Interviewer: What surface does the binder cover on this target, a nucleotidyl transferase AbiEii/AbiGii toxin family protein from Patescibacteria?

Designer: A patch of strands, loops and helices, where aromatic and aliphatic side chains lie beside acidic ones. Every structure and binding outcome here is predicted rather than measured.

Interviewer: The target sequence is: MDLVSLLKIVKRRLDKSSISYMVSGGIAVSFWGFPRTTHDINIVIEAEEKDKNKIIKLFEKDFYISDEAVEEAIKNRFTFNVIDNKSGLKIDFWLIKRDAFGKSEFSRKIRRKMFCENIYIISPEDLILCRLIGFEETKSDRLLQDAKSILQTSKVNMDYVKNWAEKQGTLEILNKLLK

The starting binder, a 126-residue nanobody numbered sequentially along its chain, is: QVQLVESGGGLVQAGGSLRLSCAASGRYFRKMAMGWFRQAPGKEREIVGAIRYDGSKTYYADSVRGRVTISRDYAQNTVYLQMNSLKPEDTAVYYCAAATSLANFKKSIFFTNFYWGQGTQVTVSS

Backbone model:
């Protein structure tokens, strides 16, 4: 099984549930920017404590999933992973942050046809912003190059991006990418 | 998303003690469980122990229980492995690891669940 096949399985299971989602990470970078190799799937979900058992049952038969990890991720608005037992491929599920940016970003998710499926994906603007925040924290050149590739490849609402970058303290880095 | 650098390895006599350090950096280290694995020559990498993101729980493998202590210093972003009563069979490369939950250290067989340091050699002479 490959990443595309795994993504289709996971998104179809999420579609059948009451759990809202959007694809982010390297798959989203390949969609909005320059395509590049990625080794795992990153999906942002909206979930509360009451959704824990539903999430576990969605994957427990054919995936590695930990009850404790899911519970902690929901409580801390963080991440848990799910691993396909046959392939060892990893899905990272991220909980929506409860701050203004997290709410805005999830509300702005975009439905697009990818891999012959209709998939919710992070907006290009919000993906740029996520990459800039990550660059400020880690100084990973990959994250900066991801933001640059999206800026070069997709039409974006620059007023929106600059407004959030200012609030997030990433405007200086953004301006360097635009030069 | 997290960078891990181990230090403190070296040569020590049997019965001695050693403290390994793991300096962590990156966006999410304060929300992650942290722990240690080791790998002796010709053997598979095995868990030594781990500590929950908030320090409230620890887990230790049976082979080292009672001889090791894991702690973390949030001000220094560092995780420690204190090893006492060292034996020649403790000779291994020791790896710092991070995961999203302590449960991953206890039950996961997938090393892709972890972020890894480069390792530090511990050699226990008889």
């Amino acid at each position: 099984m490959d990443l595309v096949s795994l993504l289709k399985i996971v998104k179809r299971r999420l579609d059948k549930s009451s759990i809202s989602y959007m694809v982010s990470g390297g798959i989203a970078v390949s969609f909005w920017g320059f395509p590049r190799t990625t080794h795992d799937i990153n999906i942002v979900i909206e979930a509360e404590e009451k959704d824990k058992n539903k999430i576990i049952k969605l994957f427990e038969k054919d995936f590695y999933i930990s009850d404790e990890a899911v519970e902690e991720a929901i409580k801390n608005r963080f991440t848990f992973n799910v691993i396909d037992n046959k392939s060892g491929l990893k899905i990272d599920f991220w909980l929506i942050k409860r701050d203004a940016f997290g709410k805005s970003e999830f509300s702005r998710k975009i439905r697009r046809k990818m891999f012959c499926e209709n998939i919710y994906i992070i907006s290009p603007e919000d993906l740029i912003l996520c990459r800039l925040i990550g660059f400020e924290e880690t100084k990973s050149d990959r994250l900066l190059q991801d933001a640059k590739s999206i800026l070069q490849t997709s039409k974006v609402n620059m007023d929106y991006v600059k407004n959030w970058a200012e609030k997030q303290g990433t405007l200086e880095i953004l301006n360097k990418l635009l030069k | 998303q997290v960078q891990l650098v181990e230090s403190g390895g070296g040569l020590v006599q049997a019965g001695g003690s050693l403290r390994l350090s793991c300096a962590a950096s990156g966006r999410y280290f304060r929300k992650m469980a942290m722990g240690w694995f080791r790998q002796a020559p010709g053997k598979e990498r095995e868990i030594v122990g781990a500590i929950r993101y908030d320090g409230s729980k620890t887990y230790y493998a049976d082979s080292v229980r009672g001889r090791v202590t894991i702690s973390r210093d949030y001000a220094q972003n560092t995780v420690y492995l204190q090893m006492n009563s060292l034996k020649p069979e403790d000779t291994a490369v020791y790896y710092c690891a991070a995961a999203t939950s302590l449960a991953n250290f206890k039950k996961s067989i997938f090393f892709t669940n972890f972020y890894w340091g480069q390792g530090t050699q511990v050699t226990v002479s008889s």

The first round is Y28L/L102E. Binder Y28, in CDR1, rests against target F78 and W94, while L102, in CDR3, grazes target E72. Is this favourable for binding?

Designer: Strongly unfavourable, by prediction. No reliable pose emerges, so the start remains the working design. Losing an aromatic ring could hurt, as could putting an acid near E72.

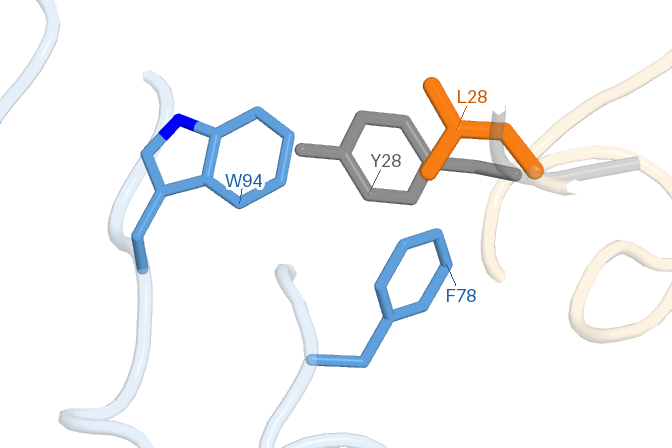
Y28L is laid onto the earlier pose, with the old side chain gray, the new one orange, and target F78 and W94 blue. Only one of the repeated predictions is pictured each time, with dashes for its possible hydrogen bonds; some don't hold up in repeat predictions, and the text doesn't count them.

Interviewer: In CDR2, Y53 hydrogen-bonds to target N76, and in CDR3, S108 brushes target Y64. Should Y53R/S108A be avoided?

Designer: Yes, predicted binding drops sharply, with no dependable pose. Flexible, charged arginine may be a poor substitute for the ring, but the swaps aren't separated.

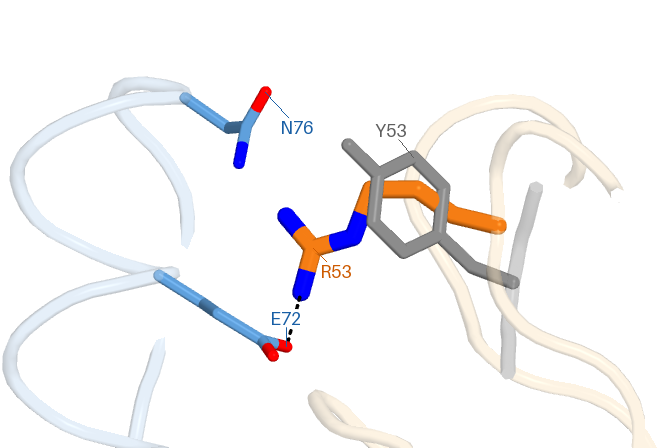
Y53R is shown with target E72 and N76.

Interviewer: Y28F/L102D revisits the tyrosine on target F78 and W94 and the leucine near E72. Would it outcompete the working design?

Designer: No, it would plausibly lose badly, and its placement is uncertain. The ring survives this time, which casts suspicion on the acid near E72, though the missing hydroxyl could also matter.

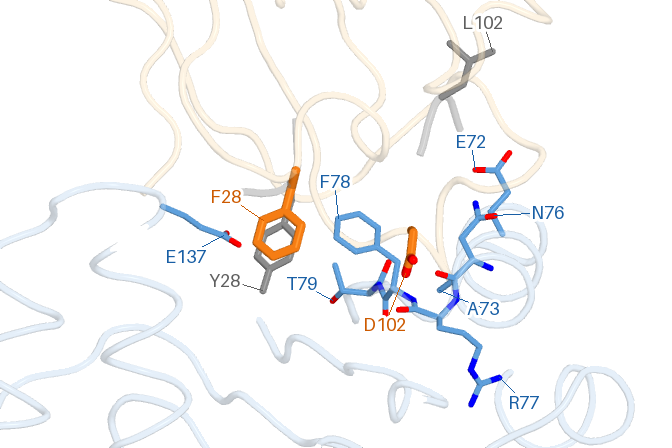
Y28F/L102D is laid onto the earlier pose near target E72, F78 and E137.

Interviewer: Y53Q/F110M changes the partner of target N76 and a CDR3 ring lying against target I83 and G88. Favourable or unfavourable?

Designer: Very unfavourable in the prediction, without a trustworthy pose. Both swaps trade rings for flexible chains, which may pack less well.

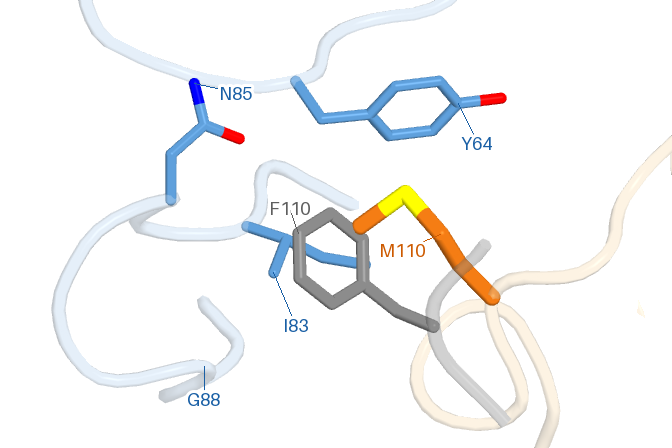
F110M is shown with target Y64, I83 and G88.

Interviewer: A33, in CDR1, has no lasting target contact, and N104, in CDR3, hydrogen-bonds to target Y64. Should A33G/N104Y be avoided?

Designer: No, it greatly boosts predicted binding and becomes the working design. Y104 nestles against target Y64, A69 and N81 and hydrogen-bonds to the N81 backbone. Binder R52 and Y53 gain packing against E72, and binder K107 against Y64. Meanwhile Y28 leaves W94, F110 leaves G88, and Y53 loses its N76 hydrogen bond. Tyrosine's broad ring and polar tip probably explain the gain, though G33 may help without touching the target.

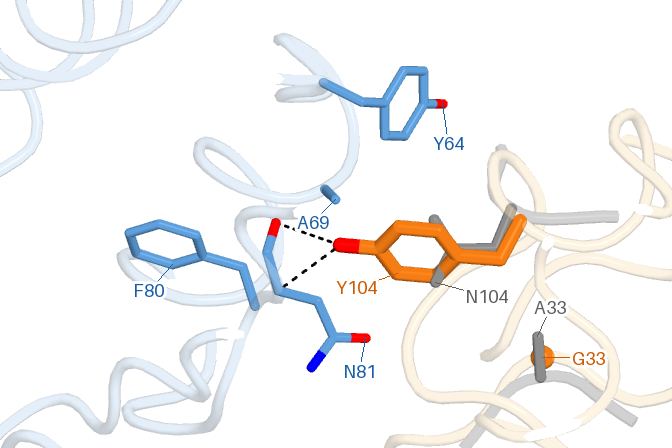
A33G/N104Y is shown with target Y64, A69, F80 and N81.

Interviewer: Y104D/N113D replaces that tyrosine, along with a CDR3 asparagine resting on target K90. Would it beat the working design?

Designer: No, it is expected to lose heavily, and no pose is convincing. Aspartate might attract K90, but at 104 it probably can't replace the ring's packing.

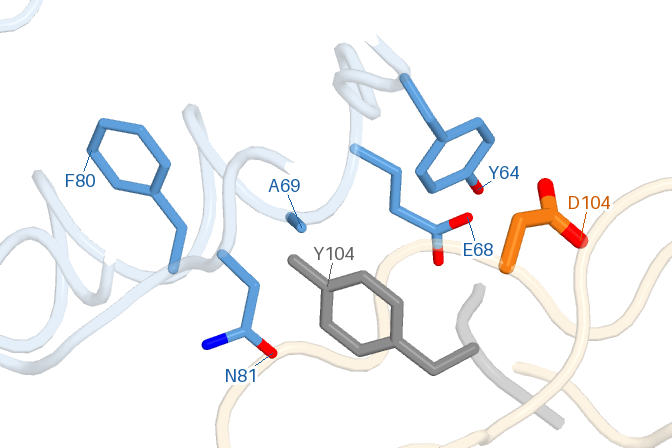
Y104D is laid onto the earlier pose near target Y64, E68, A69 and N81.

Interviewer: K57, in CDR2, skims target E68. S101, in CDR3, touches target A69 and hydrogen-bonds to E72. Is K57Y/S101L favourable?

Designer: It is computed to be highly unfavourable, with no settled pose. Leucine can't supply serine's side-chain hydrogen bond and may crowd the helix, while K57Y removes a positive charge near an acid.

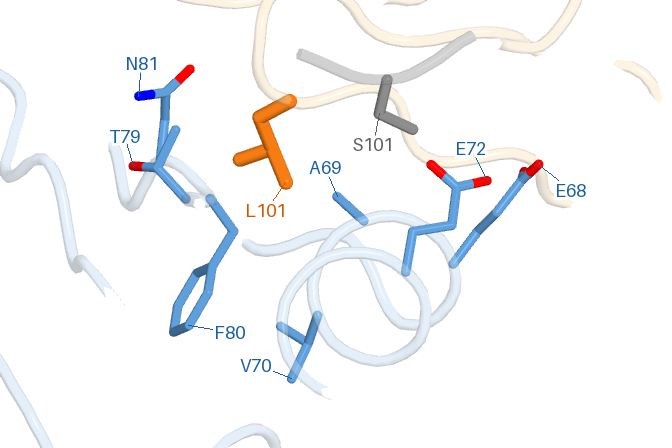
S101L is laid onto the earlier pose near target A69, E72 and T79.

Interviewer: T100, in CDR3, sits against target F78 and T79. Is T100P one to avoid?

Designer: No, modelled binding improves, so it joins the working design. P100 touches T79, binder I109 now reaches target I83, and binder R27 approaches the like-charged target K97. Proline restricts the backbone, so it may hold the loop in a suitable shape.

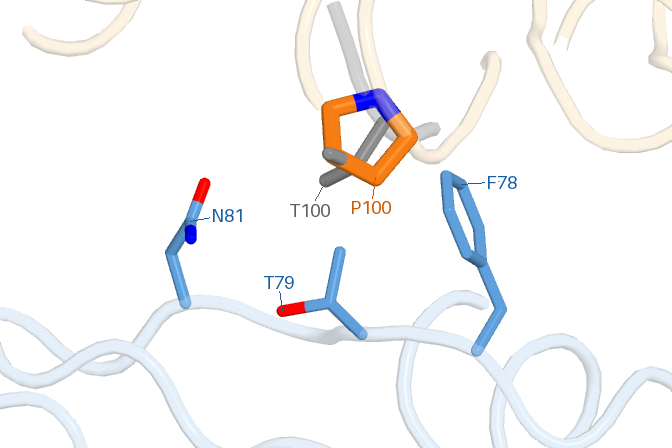
T100P is shown with target F78, T79 and N81.

Interviewer: Y53 now lies against target E72 and N76. Would Y53R alone outcompete the working design?

Designer: No, it would plausibly lose by a wide margin. R53 touches and hydrogen-bonds to N76, and binder R27 gains a backbone hydrogen bond with target E137. But position 53 no longer packs against E72 and forms no salt bridge there, suggesting that tyrosine's fit matters more than added charge.

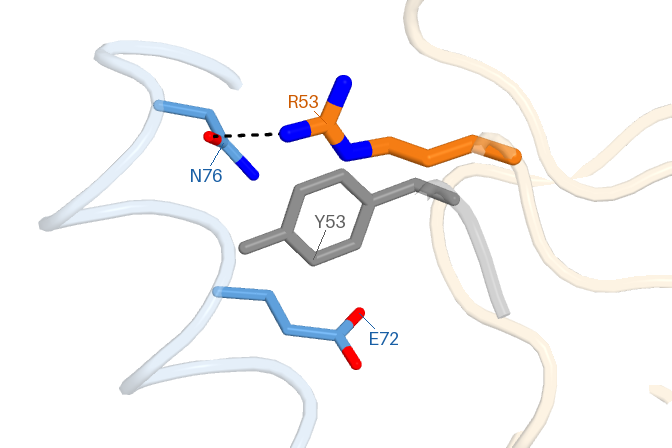
Y53R is shown beside target E72 and N76.

Interviewer: R52, in CDR2, presses against target E72 in a salt bridge. Y104 touches target A69 and N81, bonding to the latter's backbone. Is R52H/Y104M favourable or unfavourable?

Designer: Markedly unfavourable, the prediction says, with no credible pose. Histidine is shorter and mostly uncharged, and methionine lacks both ring and hydroxyl. Either could be responsible.

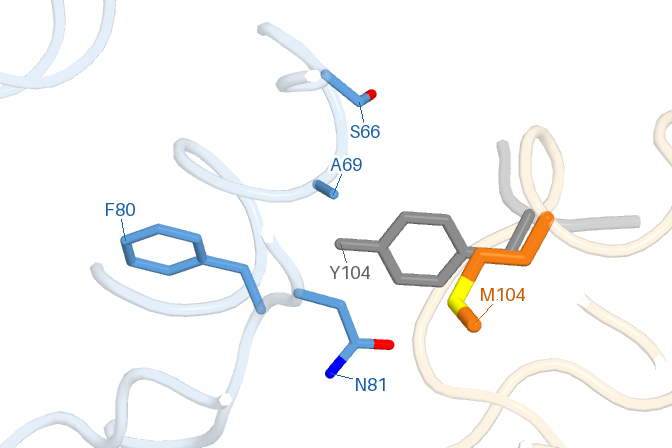
Y104M is laid onto the earlier pose near target S66, A69, F80 and N81.

Interviewer: Y28 now touches target F78 and hydrogen-bonds to K97, while Y53 spans target E72 and N76. Should Y28A/Y53W be avoided?

Designer: Yes, expected binding falls steeply. A28 still touches F78 and W53 still touches N76, but the K97 bond and the ring's E72 packing disappear. Alanine may be too small, or tryptophan poorly shaped for its site.

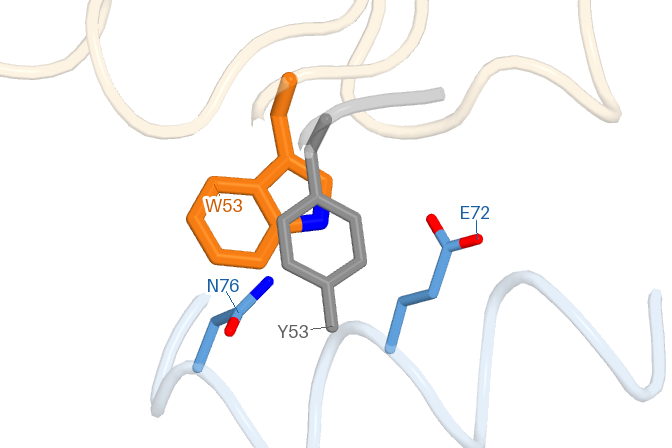
Y53W is shown with target E72 and N76.

Interviewer: In CDR3, L102 only just reaches target E68 and E72, and I109 leans on target I83. Would L102N/I109L win against the working design?

Designer: No, it is predicted to trail far behind, with no secure pose. The contacts don't explain so large a loss.

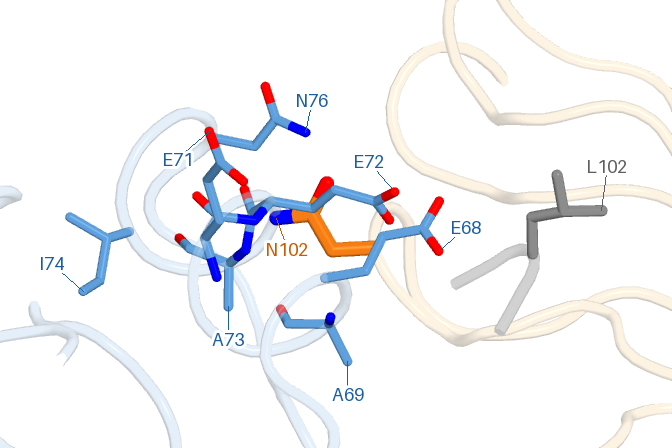
L102N is laid onto the earlier pose near target E68, E71 and E72.

Interviewer: Y28I alone replaces the tyrosine that meets target F78 and K97. Is that favourable?

Designer: Unfavourable, as modelled. I28 keeps the F78 contact but loses the K97 bond. Binder R27 moves away from K97 and loses its packing and salt bridge with target E137, while binder K31 nears K97's like charge. The tyrosine may help position CDR1 as a whole.

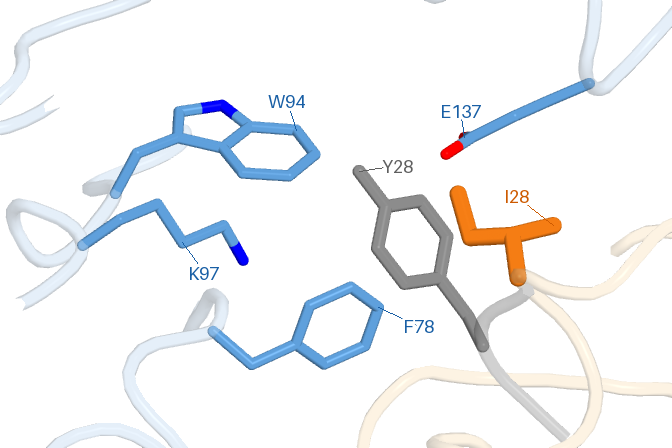
Y28I is shown with target F78, W94, K97 and E137.

Interviewer: R52G/Y53H changes both the arginine paired with target E72 and the ring across E72 and N76. Should it be avoided?

Designer: Yes, computed binding drops. G52 makes no lasting contact, and H53 only hydrogen-bonds to N76. Both positions let go of E72, which is the likely cost.

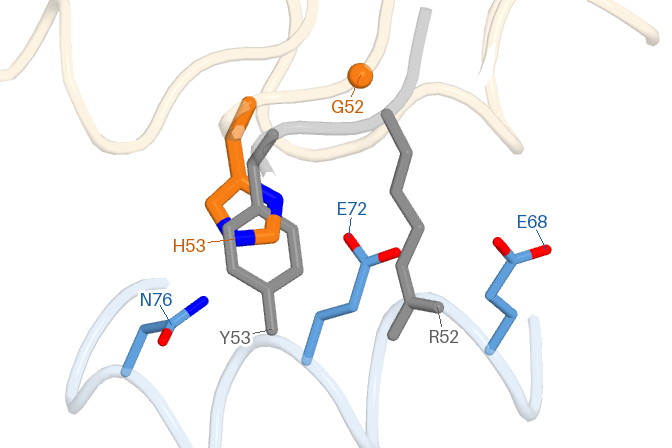
R52G/Y53H is shown with target E68, E72 and N76.

Interviewer: I109 rests on target I83, while F111, also in CDR3, has no consistent target contact. Would I109F/F111L outcompete the working design?

Designer: Yes, it is predicted to, and both swaps are kept. F109 reaches target Y64 as well as I83, while L111 still has no regular partner. The larger ring probably covers more hydrophobic surface, though an indirect effect of L111 can't be excluded.

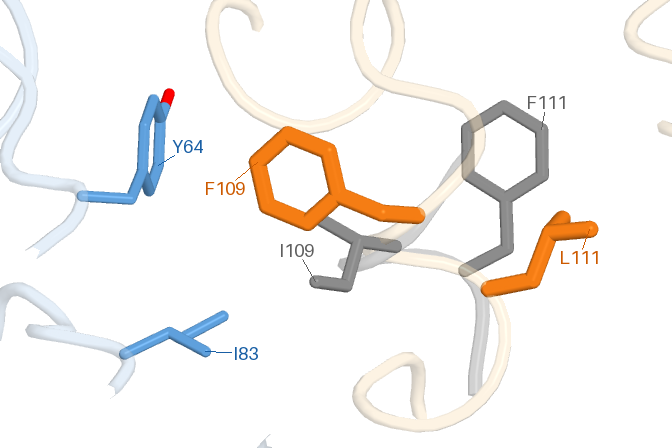
I109F/F111L is shown with target Y64 and I83.

Interviewer: Which design is best overall?

Designer: The one carrying A33G/T100P/N104Y/I109F/F111L, predicted to bind far better than the start, with a confidently modelled interface. Its sequence is: QVQLVESGGGLVQAGGSLRLSCAASGRYFRKMGMGWFRQAPGKEREIVGAIRYDGSKTYYADSVRGRVTISRDYAQNTVYLQMNSLKPEDTAVYYCAAAPSLAYFKKSFFLTNFYWGQGTQVTVSS

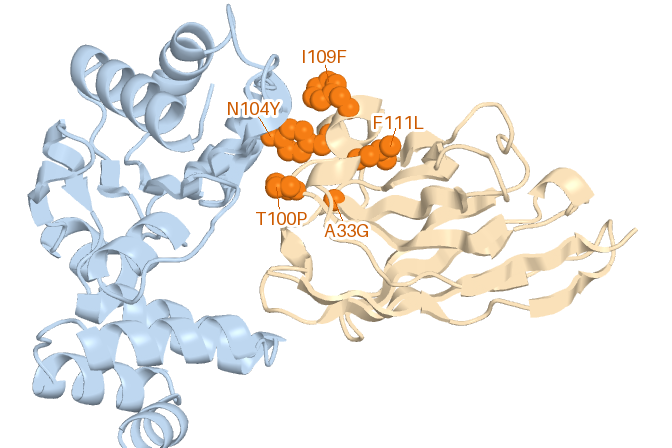
The final complex shows the target in pale blue and the binder in pale orange, with side chains that differ from the start as orange spheres.

Interviewer: So what does this target want from a binder?

Designer: The predictions favour aromatic CDR3 side chains over target Y64, N81 and I83: tyrosine at 104, which also bonds to the backbone, and phenylalanines at 109 and 110. They favour proline at 100, beside target F78 and T79. Around target E72, they favour keeping arginine at 52 for its salt bridge, tyrosine at 53 for packing and a small hydrogen-bonding serine at 101. In CDR1, they favour tyrosine at 28 against target F78, with R27 paired to target E137.

They disfavour arginine at 53 and isoleucine at 28. On the less certain evidence of paired swaps, they also argue against acids at 102 or 104, bulk at 101, and exchanging contacting rings for small or flexible side chains.